Engineer: The target is PtsN, a PTS IIA-like nitrogen-regulatory protein from Spirochaetia: MNIVDVLDKNLIKIPLAGNDANTVIEEMVGLLSDALNLGKDAQDDILQAIKRREALGSTGLGKGVAVPHAKTSAVQSVKLVIGVTSHPVDFNAPDNEPVSLFFLVVAPPAALSSHVEVLASIARTCSSAVMMKHIKNAHSADAMYSLFRE

The starting minibinder is: MKLIVEIIDEGTLKLKYGDKEKEYKASPNKSYLSLIKEFLPKVNLDYIIEPVVYLFGLDYLNERIEIEV

Analyst: Every structure and outcome here is computed, with each verdict resting on a model's score for the interface rather than an experiment.

Engineer: The first step swaps two binder loop residues, A26Y and Y60H. Ala26 grazes target Leu56, and Tyr60 has no steady contact. What happens?

Analyst: The predicted effect is negative, so the starting design remains the running best. The variant has no reliable pose, leaving the cause unclear.

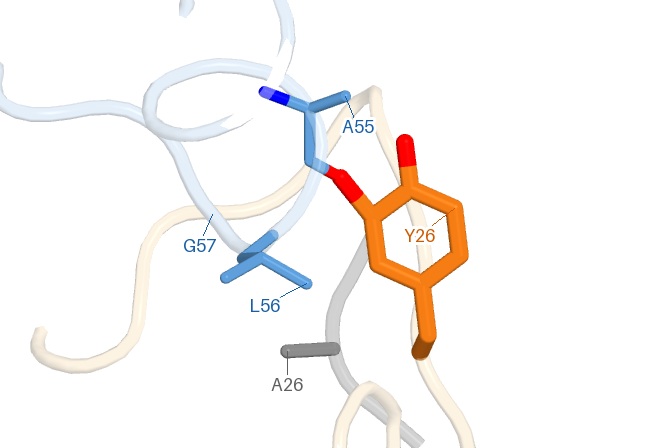
A26Y near target Ala55, Leu56 and Gly57, with the old side chain gray, the new one orange and target residues blue. Each close-up shows one of several predicted models, with close polar atoms joined by dashes; the description keeps to bonds found in a majority of the models.

Engineer: What about D46Q and E50F, in the binder's second helix? Asp46 forms a salt bridge with target Lys63, while Glu50 forms one with target Arg124 and lies against Ala120.

Analyst: Predicted affinity is lower, and the binder cannot be placed confidently. Losing both acids probably costs their attraction to this basic patch, though their shares are unknown.

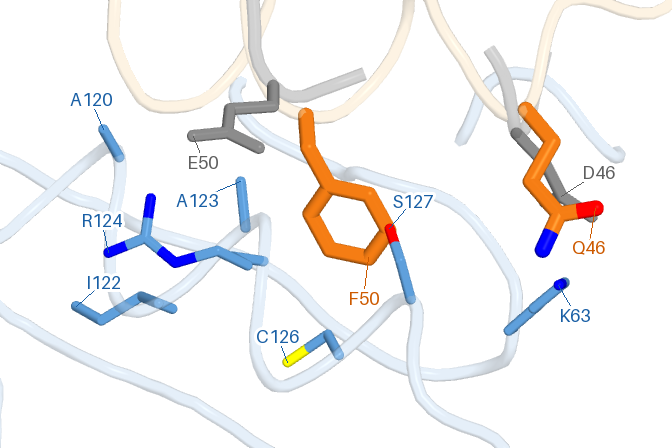
E50F and D46Q, overlaid on the earlier pose, near target Lys63, Ala120 and Arg124.

Engineer: Next come G11I and G57Q. Binder Gly11 brushes target Leu56, and Gly57's backbone hydrogen-bonds to target Lys71.

Analyst: This is far inferior by the score, with no dependable pose. A side chain at 57 may crowd a close backbone approach, but Ile11 could also be responsible.

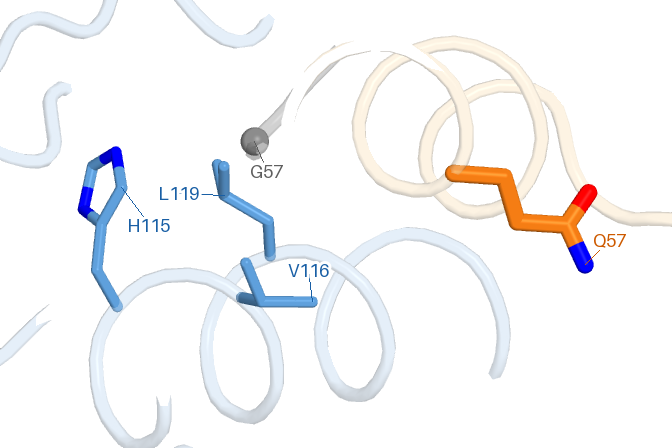
G57Q, overlaid on the earlier pose, near target His115, Val116 and Leu119.

Engineer: And A26L alone, where the binder's alanine just reaches target Leu56?

Analyst: It is predicted to be harmless, without a gain, and is not kept. Leu26 now rests against Leu56 while binder Glu10 loses that contact, so one may simply replace the other.

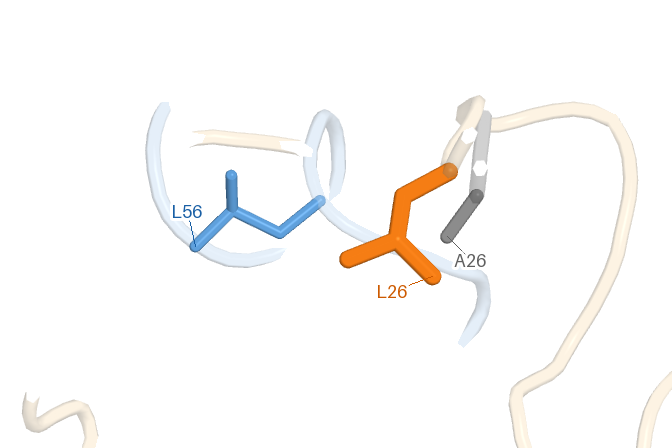
A26L beside target Leu56.

Engineer: Y47E changes a residue of the binder's second helix that has no stable target contact. How does it fare?

Analyst: It is predicted to bind better and becomes the running best. Glu47 makes no steady contact either. Binder Leu58 gains packing on target Val116, and binder Lys30 loses a backbone bond to target Ser58. Any benefit seems indirect, and the contacts do not clearly explain it.

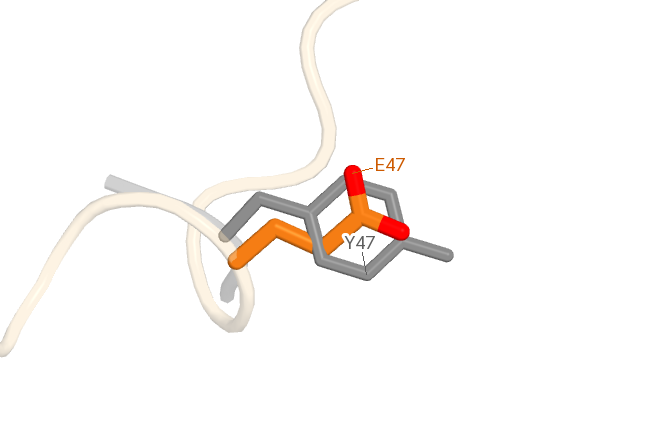
Y47E, with no target residue close enough to draw.

Engineer: Now S27Y. This binder loop serine skims the target stretch from Ala55 to Ser58.

Analyst: The score is essentially unchanged, so Ser27 stays. The tyrosine lies on target Ala55 and Leu56, and binder Lys30 regains its backbone bond. However, binder Pro28 loses contacts and Asp59 loses its salt bridge to target Lys71, which may cancel the gains.

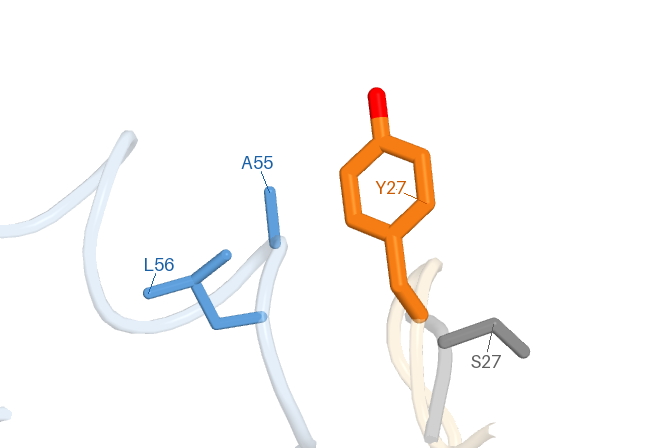
S27Y beside target Ala55 and Leu56.

Engineer: What of P28L with S31N? Binder Pro28 touches target Ala55 and has a backbone bond to Asn92, while binder Ser31 sits against target Ser58.

Analyst: The predicted effect is neutral, and neither is kept. Leu28 meets target Glu54 and makes a backbone bond to Ala55, while Asn31 hydrogen-bonds to target Ser58 and Gly60. These bonds may only repay the cost of displacing water.

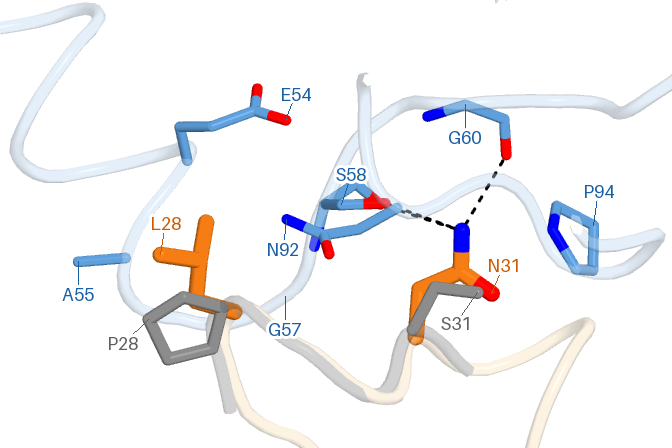
S31N and P28L near target Glu54, Ala55, Ser58 and Gly60.

Engineer: E50D and D59E both preserve charge. Binder Glu50 pairs with target Arg124, and binder Asp59 with target Lys71.

Analyst: Together they are predicted to be very harmful, and no trustworthy pose emerges. One acid gets shorter and the other longer, suggesting that reach matters as well as charge in at least one place.

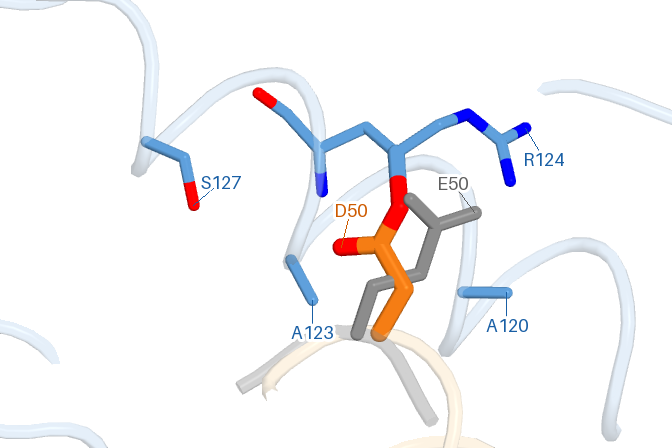
E50D near target Ala120, Ala123 and Arg124.

Engineer: Then L45R and F56M, both in the second helix. Binder Leu45 rests on target Pro94, and binder Phe56 on target His69.

Analyst: Predicted affinity is higher, and both enter the running best. Arg45 hydrogen-bonds to the backbone of target Leu61 and Gly62, despite lying against the like-charged Lys63. Met56 touches target Leu61, and its backbone bonds to Arg53 and His69. Arginine suits backbone carbonyls and flexible methionine may let the helix settle, but either could account for the gain.

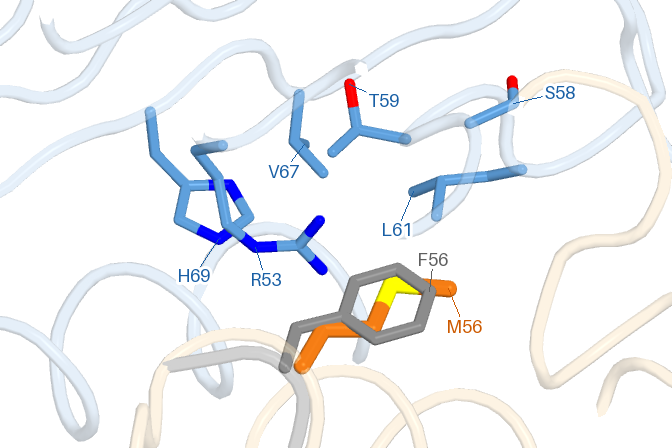
F56M among target Arg53, Leu61 and His69.

Engineer: How about Y32N and I49M? Binder Tyr32, in the first helix, has no lasting contact, and binder Ile49 lies on target Leu61 and Ala123.

Analyst: That pair is inferior by the score. Met49 extends to target Cys126 and Ser127, but binder Met56 leaves target Leu61, and Asn32 finds no steady partner. The wider reach apparently fails to offset a cost from one or both swaps.

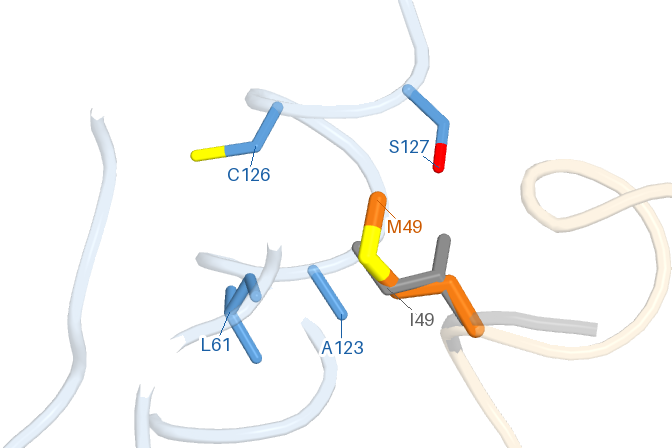
I49M among target Leu61, Ala123, Cys126 and Ser127.

Engineer: Suppose Y32N comes with A26L instead. Binder Tyr32 has no steady partner, and Ala26 only grazes target Leu56.

Analyst: This is predicted to bind worse. Leu26 still only grazes Leu56, and Asn32 faintly touches target Arg53, Leu56 and Ser58. Since A26L was neutral in an earlier design, suspicion falls on Y32N. The tyrosine may support the binder's own fold, and asparagine is a poor helix former.

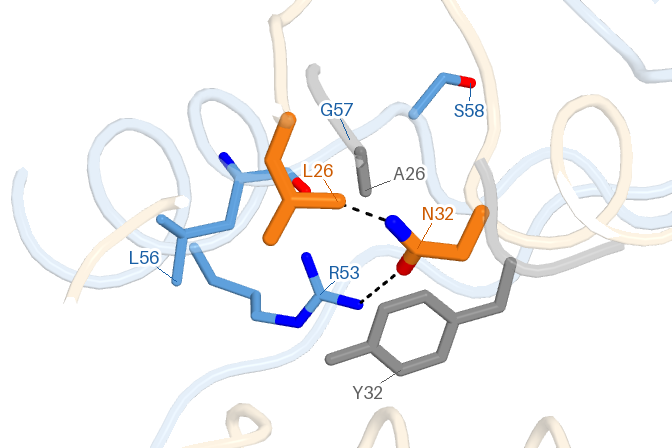
Y32N and A26L near target Arg53, Leu56 and Ser58.

Engineer: Next are A26V and N29D, in one binder loop. Ala26 brushes target Leu56, and Asn29 hydrogen-bonds to target Asn92.

Analyst: The predicted effect is positive, so both are carried forward. Val26 lightly touches target Leu56 and Gly57, and Asp29 loses the hydrogen bond. Elsewhere, binder Pro28 gains a backbone bond to target Ser58, and binder Arg45 and Ile49 reach target Cys126, though some packing on Leu61 goes. A shift in seating may explain the gain.

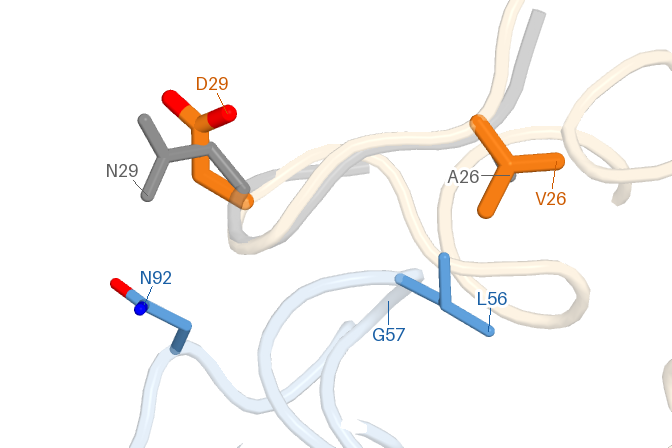
A26V and N29D near target Leu56, Gly57 and Asn92.

Engineer: And V26L with Y54R? Binder Val26 skims target Leu56 and Gly57, while binder Tyr54 lies against target Val116.

Analyst: Predicted affinity holds about level, and the running best stands. Arg54 keeps Val116, adds Ala120 and forms a salt bridge with target Glu117, but sits near the positive Arg124. Leu26 contributes little contact, and binder Arg45 loses some backbone bonds, so gains and losses may balance.

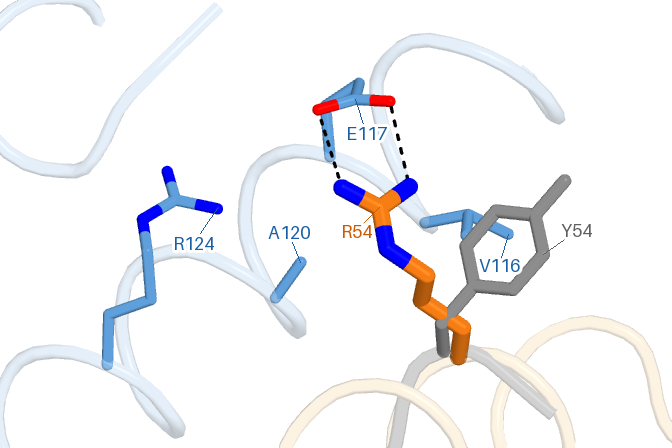
Y54R near target Val116, Glu117, Ala120 and Arg124.

Engineer: Consider S27Q and V53F. Binder Ser27 lightly touches target Ala55 through Ser58, and binder Val53 nestles among target Leu61, Leu119 and Ala123.

Analyst: Predicted affinity is much lower, with no convincing pose. Position 27 tolerated tyrosine earlier, so the likelier cause is phenylalanine overfilling a hydrophobic pocket, although that swap is not isolated.

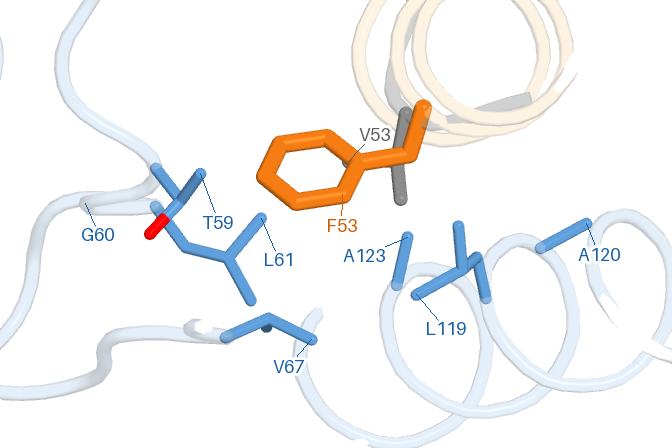
V53F near target Leu61, Leu119 and Ala123.

Engineer: What does L33F do alone? This leucine in the binder's first helix contacts target Leu61 and Pro94.

Analyst: It is predicted to bind far worse. Phe33 keeps both partners, but binder Ser34 leaves target Pro94, and binder Arg45 and Ile49 lose target Cys126. The ring probably pushes neighbouring contacts out of place.

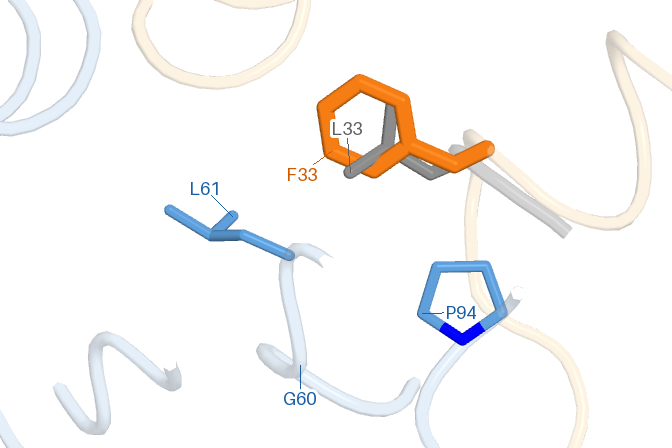
L33F beside target Leu61 and Pro94.

Engineer: Now R45L and D46E. Binder Arg45 bonds to the backbone of target Leu61, Gly62 and Cys126, while binder Asp46 pairs with target Lys63 and touches Ser127.

Analyst: The predicted effect is strongly negative. Leu45 returns to target Pro94 without those bonds. Glu46 keeps the salt bridge but loses Ser127, and binder Ile49 leaves target Ala123 and Cys126. This fits Arg45 being an anchor, though the longer acid may share the blame.

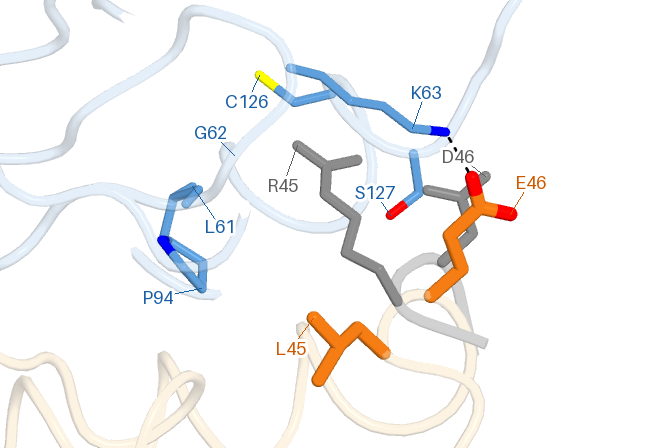
R45L and D46E near target Leu61, Gly62, Lys63, Pro94 and Cys126.

Engineer: What about G11N and D29K, both in binder loops? Gly11 now has no steady contact, and Asp29 just reaches target Asn92.

Analyst: The pair is superior by the score and joins the running best. Lys29 lies against Asn92, Asn11 brushes target Leu56, and binder Tyr60 moves from Leu56 to target Leu112. Lysine's length may help, but both charges at 29 appear in improved designs, and neither swap is isolated.

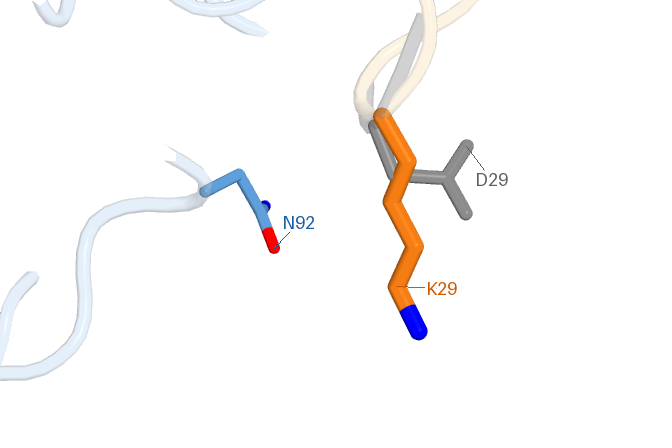
D29K beside target Asn92.

Engineer: Then S27T and M56V. Binder Ser27 skims target Ala55 through Ser58, and Met56's backbone bonds to target Arg53 and His69.

Analyst: These are predicted to be harmful. Thr27 touches much as serine did, but Val56 loses those bonds. Binder Gly57 also loses its bond to target Lys71, and binder Val53 leaves target Leu61. Branched valine may distort the helix end, though a threonine effect cannot be excluded.

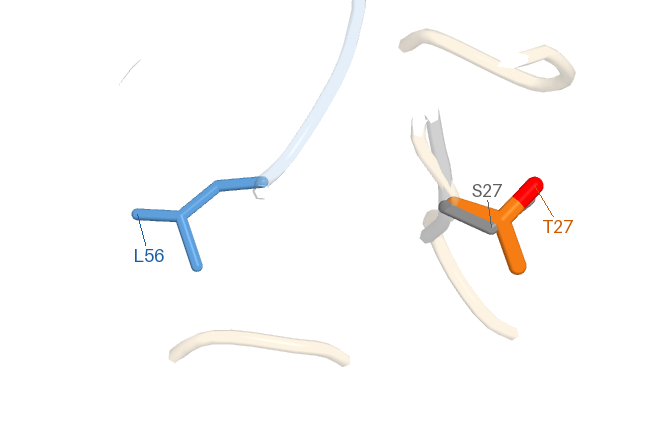
S27T beside target Leu56.

Engineer: And Y60D, where the binder's loop tyrosine rests on target Leu112?

Analyst: The predicted effect is negligible, so Tyr60 stays. Asp60 has no steady contact, which suggests that the packing on Leu112 contributes little.

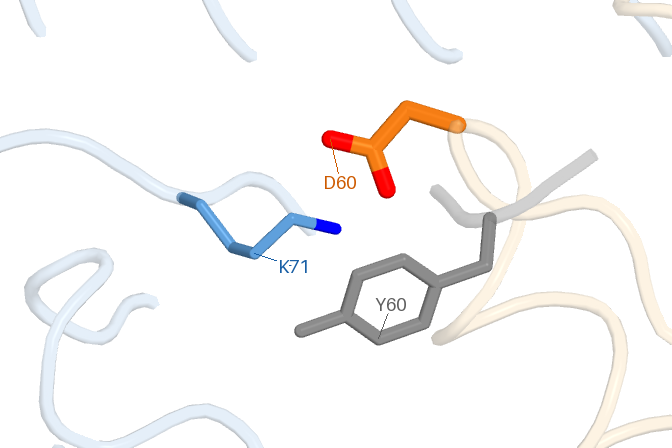
Y60D near target Lys71, with the old binder overlaid on the new pose.

Engineer: Which design is best overall?

Analyst: The one carrying G11N, A26V, N29K, L45R, Y47E and F56M relative to the start. It is far superior by the score, and its predicted interface is confident: MKLIVEIIDENTLKLKYGDKEKEYKVSPKKSYLSLIKEFLPKVNRDEIIEPVVYLMGLDYLNERIEIEV

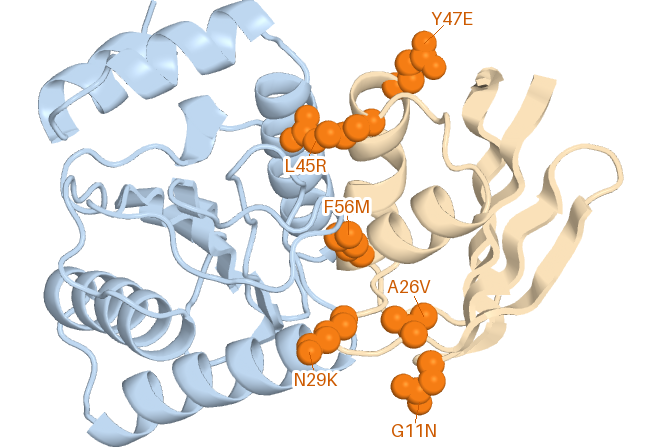
The whole final complex, with the target pale blue, the binder pale orange and side chains that differ from the start as orange spheres.

Engineer: So what does this target want from a binder?

Analyst: The predictions favor modest hydrophobic side chains at the centre. Binder Leu33 sits on target Leu61 and Pro94, binder Val53 among target Leu61, Leu119 and Ala123, and binder Ile49 beside target Ala123 and Cys126.

Around them, they favor binder Asp46, Glu50 and Asp59 facing target Lys63, Arg124 and Lys71, respectively. Arginine at 45 bonds to the target's backbone, while methionine at 56 and glycine at 57 allow backbone bonds from the helix end. Much of this evidence comes from paired swaps, so individual credit is uncertain. The clearest single gain is glutamate at 47, outside the contact surface.

The predictions argue against phenylalanine at 33 and probably 53, removing or resizing those acids, valine at 56 and asparagine at 32. Binder loop positions 26 and 60 tolerate some change, but extra contacts alone do not reliably raise predicted affinity.